# Designing a minibinder against a Ruminococcus MarR-family regulator

Target, a MarR-family DNA-binding transcriptional regulator from an unclassified Ruminococcus: MITENYLSCLCKSYYDLKYSLFKVIEHMCKEEGLTVLQTMMLFLIRSEGSLSVGDLSNYFNITHSNASTLCKKLERDGLLCRTRSKKDERSVLISVTDHGCEMIDRMLERGKGFAAALDDVPQNKLDAIVQTIDEATEMLKKMSSD

Starting binder, 68 residues: NRRERIETVIRLLRKLHDILSRAVRAIRRATDDDDDVANAIIRSDRLDQRIILFIIAILESVLPDLDN

The two are predicted to dock like this:
Amino acid sequence: MITENYLSCLCKSYYDLKYSLFKVIEHMCKEEGLTVLQTMMLFLIRSEGSLSVGDLSNYFNITHSNASTLCKKLERDGLLCRTRSKKDERSVLISVTDHGCEMIDRMLERGKGFAAALDDVPQNKLDAIVQTIDEATEMLKKMSSD
Amino acid sequence: NRRERIETVIRLLRKLHDILSRAVRAIRRATDDDDDVANAIIRSDRLDQRIILFIIAILESVLPDLDN
């Protein structure tokens, strides 16, 4: 009974944390008309230089059809373009356009604002959060050990 | 200082990422490849990892600005 109360509280805290992490990215991208997933796709493609639809499908663990649909919307908006692979001219790679890079830079600037919010958080409080996560992890490992 | 705070948050996020990696491995060992519920949980955990890595990248992009 006590264990079930702790597990319920931990599950709620985990989902609250997950929601909060999602909201950080949503804040960066909402005014640009992009979803969180589209935003992460743009950043990943720019970071890698170019990727295939299959690479995106595998990275984000979504269907090839879903990845293709998301890419087509971003391409229509002028944020992505298609290129042919030099190693295999029948392969199609996707890369970020100059317009897409400008949008990524605007979103990145908004994201840097989250770092400034950390100025109000005492270092010892951050250290305590890290320590608490470590302790909770060890407690759960002991509960699951055979 | 702000650098220390950012580095601590990055360390926290990497710990969360590692916890999710361990969870995914544990679920895969305990279930069959066609277990729809397990696969949905793994997919959700993998998405959380991608969100974490993205936020780490944002925070890391701030660190060079602090040197100037």

The site is mostly helical. Binder helix 1 runs along target L118, L126 and V130, with acidic D119 and D134 nearby. Helix 2 covers a hydrophobic surface including target L21, I25, M40 and F60, bordered by K18 and K112. All structures and binding outcomes here are predictions from modeled complexes, not measurements.

## Trial 1: R50Q

The R50Q variant shows better predicted binding and becomes the best design so far. Arginine touches target Y59 and F60 and hydrogen-bonds to the Y59 backbone. Glutamine keeps both neighbors, bonds to Y59 and also meets target M40 and L44. A shorter, neutral side chain probably suits this greasy spot better.

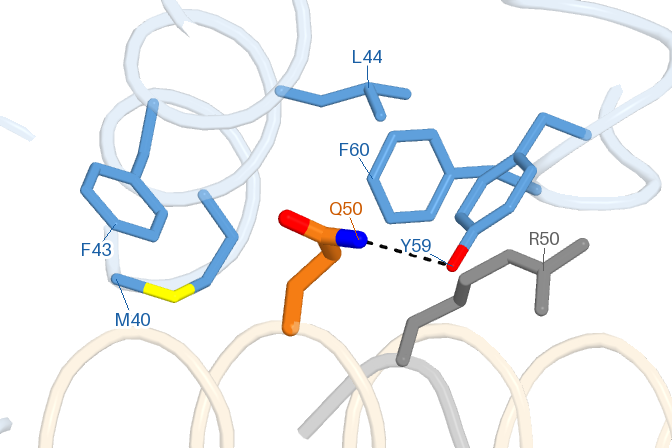
R50Q with target M40, L44, Y59 and F60, showing the old side chain in gray, the new one in orange and target residues in blue. Only one of the repeated predictions is pictured each time, with dashes for its possible hydrogen bonds; the text goes by what most predictions agree on, which may be fewer bonds.

## Trial 2: T8L+N39H+I51K

Modeled here is T8L+N39H+I51K, which appears to impair binding severely. Binder position 51 now carries a charge among target F22, I25, V36 and M40, plausibly the main cost. However, T8L also loses a hydrogen bond to target Q123, and N39H loses its bonding to target N61.

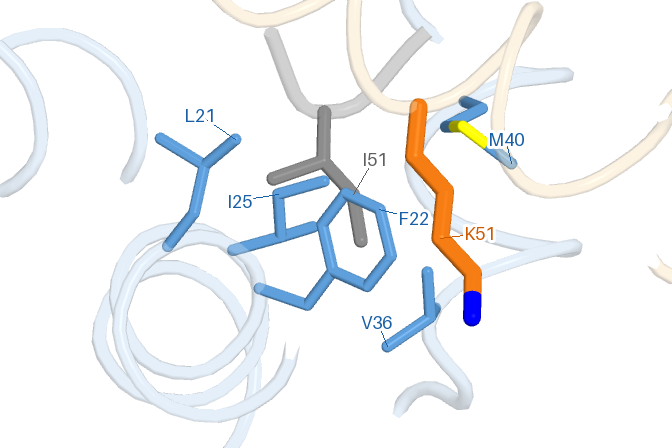
I51K with target L21, F22, I25, V36 and M40.

## Trial 3: E4R+R43F+D48L

Against the best design so far, E4R+R43F+D48L is predicted to bind better, and all three substitutions carry forward. E4R turns a like-charge approach to target D127 into a salt bridge. R43F trades a bond to the target N61 backbone for nonpolar contact with target L37 and F60. D48L gives up a salt bridge to target K18 but reaches L21. Any of them could contribute.

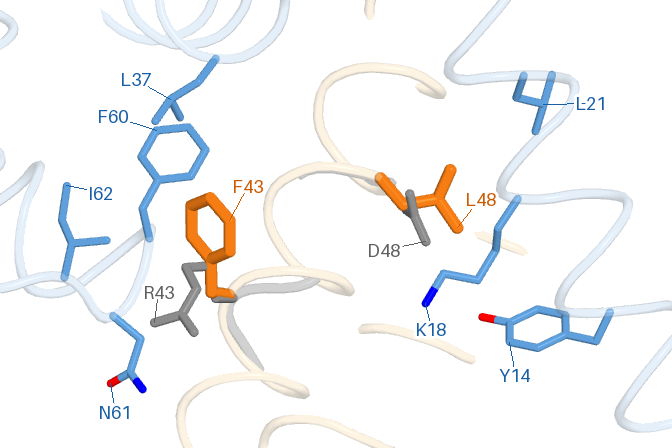
R43F and D48L with target K18, L21, L37, F60, N61 and I62.

## Trial 4: L53K

The L53K variant shows essentially unchanged predicted binding and is not kept. Leucine and lysine both only graze target F43, so there is probably little to gain or lose.

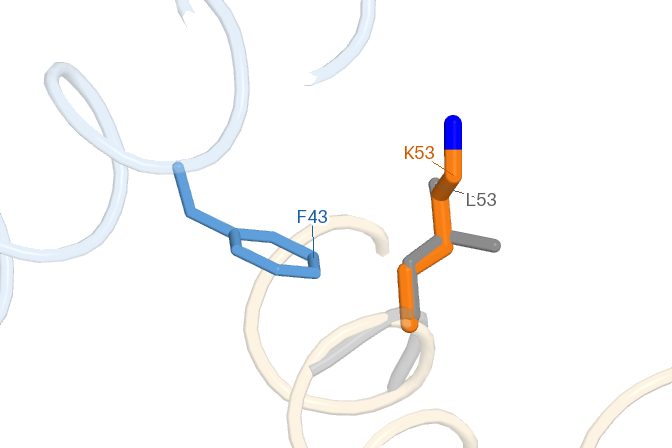
L53K with target F43.

## Trial 5: F43R+L47V+L53K

The model of F43R+L47V+L53K suggests weaker binding. Arginine restores the bond to the target N61 backbone but loses target L37, while the smaller valine leaves target L37 and M40 for F60. Since L53K alone is neutral, reduced coverage of this hydrophobic patch is the likely cause.

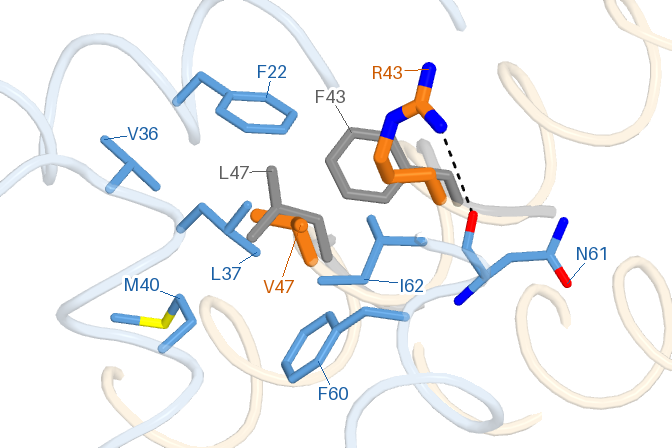
F43R and L47V with target L37, M40, F60, N61 and I62.

## Trial 6: R2A+T8M+L48M

R2A+T8M+L48M comes out about equivalent in predicted binding and is not kept. Alanine loses the salt bridge to target D119, and T8M loses the hydrogen bond to target Q123. L48M preserves contact with target K18 and L21. Binder R4 also lets go of target D127, suggesting that these salt bridges are dispensable.

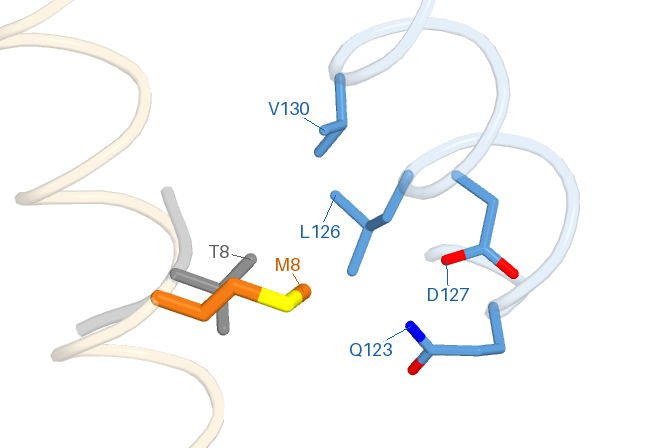
T8M with target Q123, L126, D127 and V130.

## Trial 7: L20E+N39D+R46W

The L20E+N39D+R46W variant shows far poorer predicted binding. The contacts do not explain it well: glutamate adds a hydrogen bond to target Y14, aspartate still bonds to target N61, and tryptophan retains target Y59 and F60 while adding L44. Partly burying the new charge against Y14 is one possible cost.

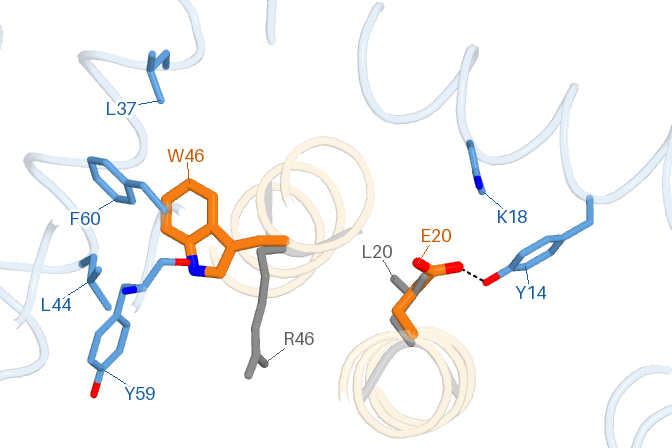
R46W and L20E with target Y14, L44, Y59 and F60.

## Trial 8: R5A+L47Y+Q50L

Modeled as R5A+L47Y+Q50L, the binder appears to bind much as before, so the set is dropped. Alanine loses arginine's bonds to the backbone of target L118 and V121. Tyrosine adds target V36 and a bond to the L37 backbone. Leucine keeps glutamine's neighbors without bonding to target Y59. Gains and losses may cancel.

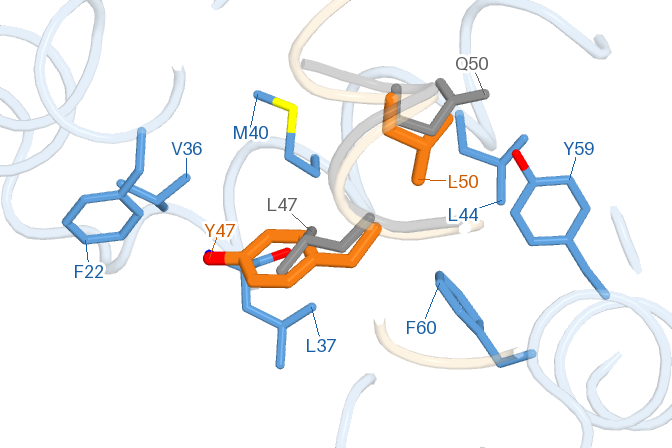
Q50L and L47Y with target V36, L37, M40, L44, Y59 and F60.

## Trial 9: L20A

L20A is predicted to match the best design so far and is not adopted. Alanine nearly loses the contact leucine makes with target Y14, so that contact seems to contribute little.

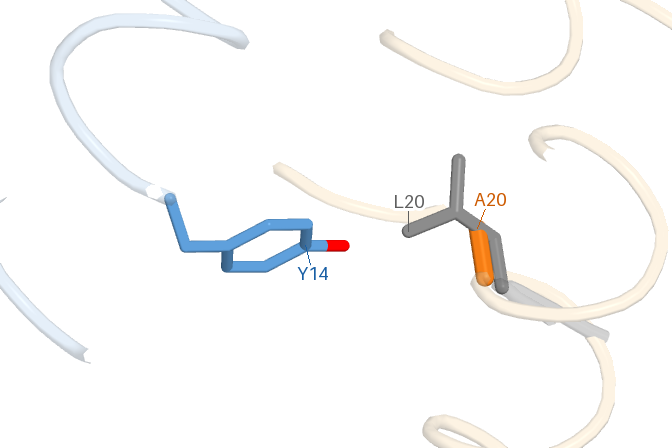
L20A with target Y14.

## Trial 10: K15L+D45N+I58M

The K15L+D45N+I58M variant shows little change in predicted binding and is set aside. K15L and D45N remove salt bridges to target D134 and K18, respectively. In possible compensation, leucine meets target I133, asparagine bonds to target Y14, and binder R11 takes over D134. Methionine swaps target F114 for M28, staying in nonpolar surroundings.

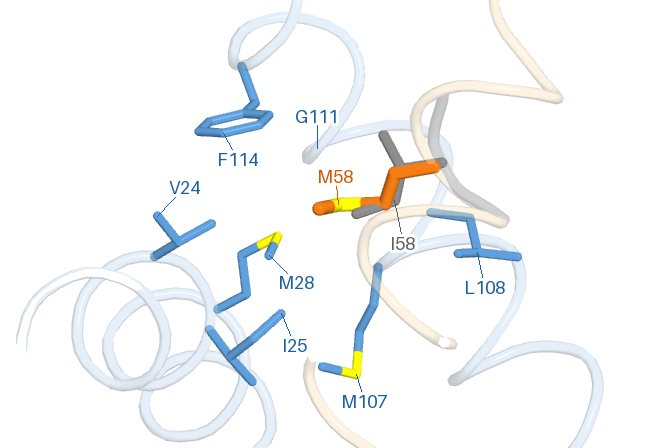
I58M with target M28, L108, G111 and F114.

## Trial 11: I55L

The substitution modeled here is I55L, which appears to leave binding unaffected and is not kept. Isoleucine only brushes target L21 and I25, whereas leucine rests against target I25 and F114. Closer contact brings no evident benefit.

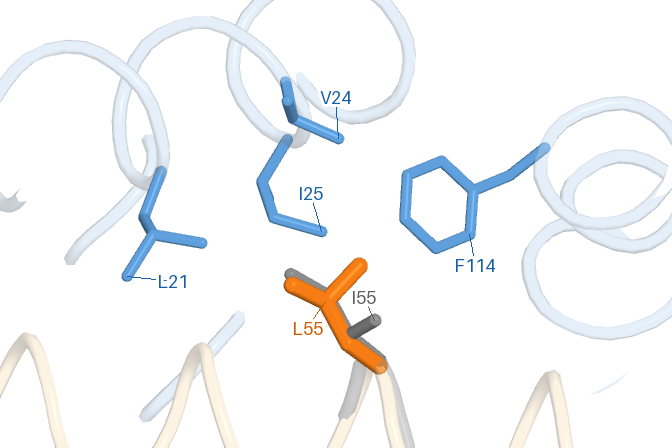
I55L with target L21, I25 and F114.

## Trial 12: R5H+V9I+L20Y

R5H+V9I+L20Y is computed to be about equivalent and is not carried forward. Histidine preserves the bonds to the backbone of target L118 and V121, isoleucine stays on target L118 and L126, and tyrosine stays on target Y14. Each apparently does its predecessor's job.

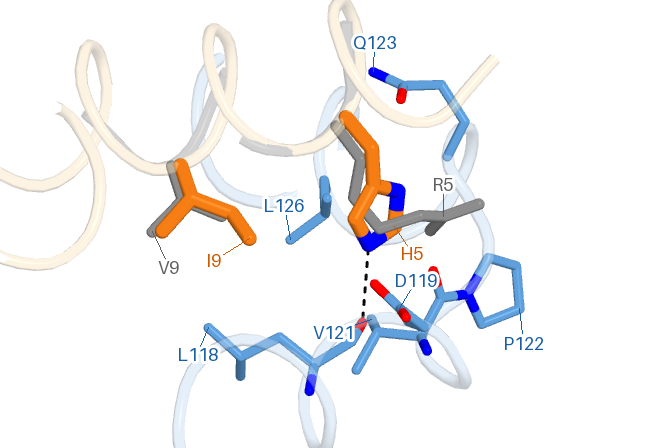
R5H and V9I with target L118, V121, Q123 and L126.

## Trial 13: R28K+F43W+A57L

The R28K+F43W+A57L variant shows poorer predicted binding. Lysine loses arginine's bond to the target N58 backbone. Tryptophan keeps target L37, F60 and I62, while leucine adds target L108 to its contact with target F43. The lost bond or crowding by the larger side chains could be responsible.

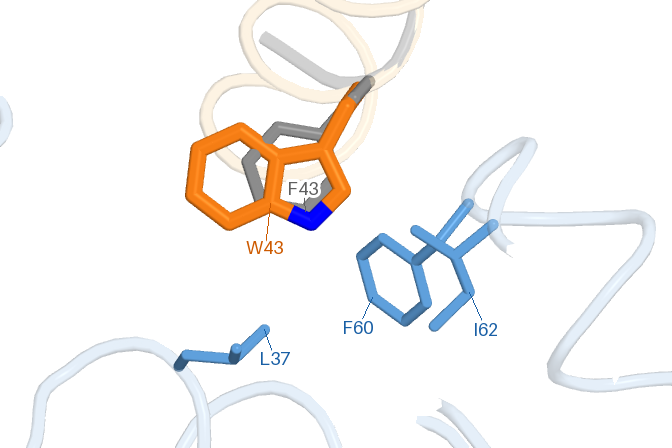
F43W with target L37, F60 and I62.

## Trial 14: L48M

Modeled alone, L48M appears to leave binding unchanged, so leucine stays. Both side chains lie against target K18 and L21, consistent with a position that accepts either nonpolar shape.

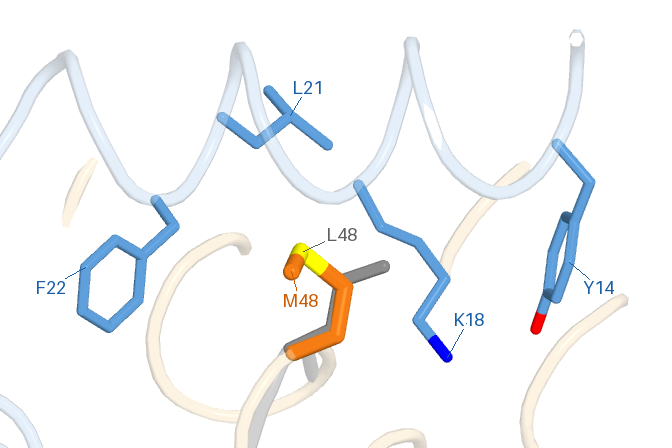
L48M with target Y14, K18, L21 and F22.

## Trial 15: R2K+N39G+V62I

R2K+N39G+V62I is predicted to be level with the best design so far and is dropped. Lysine hardly reaches target D119, glycine bonds to target N61 only through its backbone, and isoleucine keeps target K112 but loses A115. The lost contacts look minor.

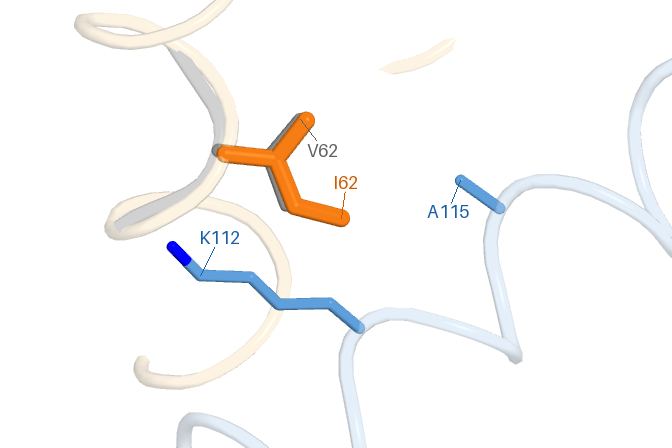
V62I with target K112 and A115.

## Trial 16: L20K

The L20K variant shows far poorer predicted binding. Lysine still touches target Y14, but binder R28 and N39 lose their bonds to target N58 and N61. Alanine and tyrosine are tolerated here, while both designs with a charge fare badly. Charge therefore seems to be the problem, perhaps because it is costly to bury or shifts the binder.

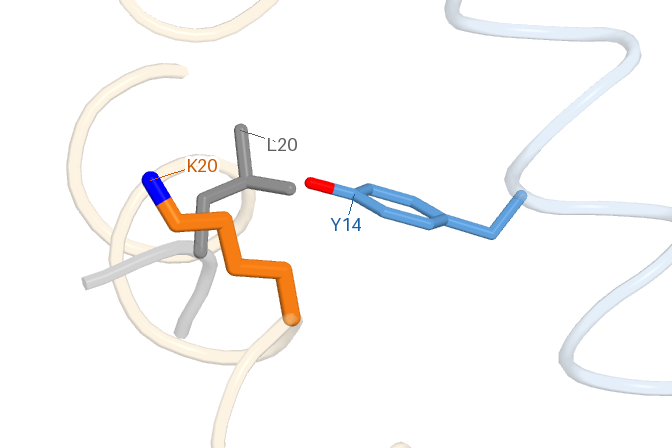
L20K with target Y14.

## Trial 17: R2Q+K15N+R46H

The model of R2Q+K15N+R46H suggests impaired binding. R2Q and K15N reduce salt bridges with target D119 and D134 to hydrogen bonds. Histidine keeps target Y59 and F60 but loses the bond to the Y59 backbone. Earlier substitutions at binder positions 2 and 15 are tolerated, which points tentatively to R46H.

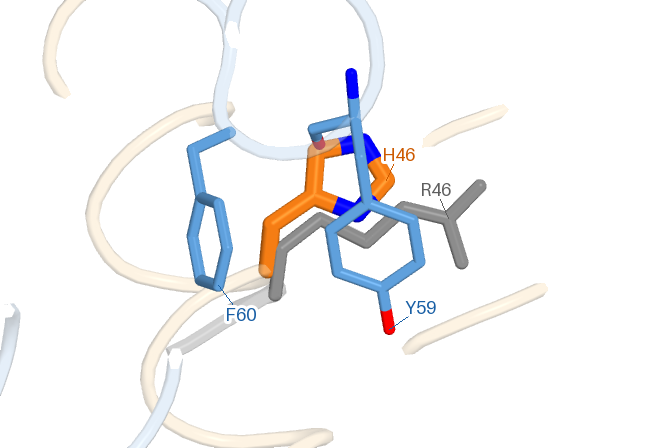
R46H with target Y59 and F60.

## Trial 18: A23E

A23E is predicted to be about equivalent and is not kept. Alanine has no consistent contact, whereas glutamate hydrogen-bonds to target Y14 and forms a salt bridge with target K18. Binder R28, S44 and R46 lose hydrogen bonds, possibly offsetting the gain.

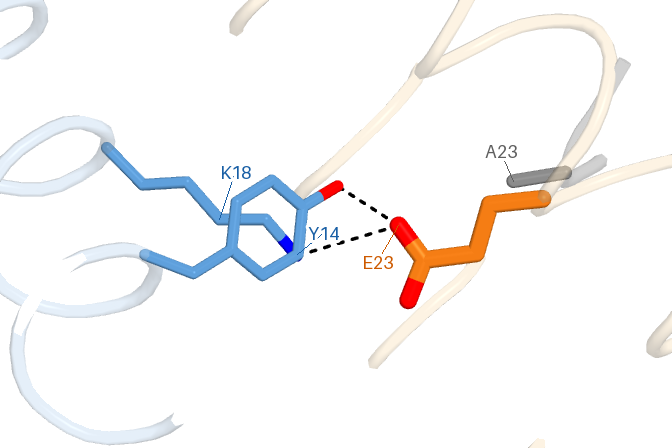
A23E with target Y14 and K18.

## The final design

The best design overall is the one from trial 3, E4R+R43F+D48L+R50Q. It has a confidently modeled interface and is predicted to bind far better than the start.

Final sequence: NRRRRIETVIRLLRKLHDILSRAVRAIRRATDDDDDVANAIIFSDRLLQQIILFIIAILESVLPDLDN

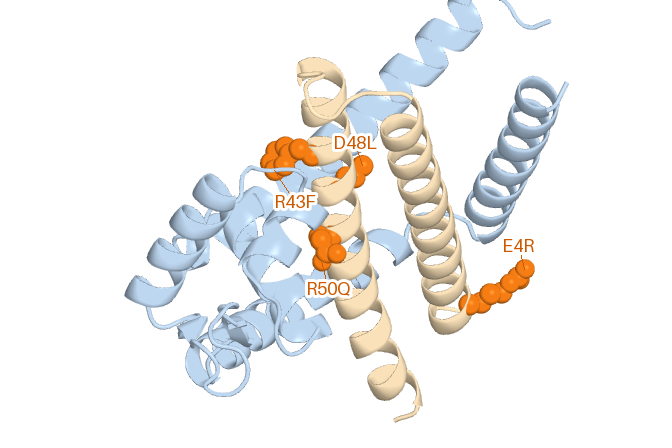
The final complex, with the target in pale blue, the binder in pale orange and side chains that differ from the start as orange spheres.

## What the predictions favor

The predictions favor hydrophobic coverage from binder helix 2: F43 and L47 over target L37, leucine or methionine at 48 against target L21, and I51, F54 and I58 across the surface that includes target I25, M40 and L108. At binder position 50, neutral glutamine beats arginine, the only gain traced to a single substitution; leucine is tolerated there in combination.

On helix 1, binder V9 and L12 supply nonpolar contact with target L118, L126 and V130. Binder R4 complements target D127, though the surrounding salt bridges seem individually expendable. Arginines at binder positions 28 and 46, which bond to the backbone of target N58 and Y59, look worth keeping, although neither is tested alone.

Above all, avoid charge at binder position 20, where leucine, alanine and tyrosine are all accepted. On evidence from combined substitutions, also avoid lysine at 51, reduced hydrophobic coverage at 43 and 47, and added bulk at 43 and 57 together.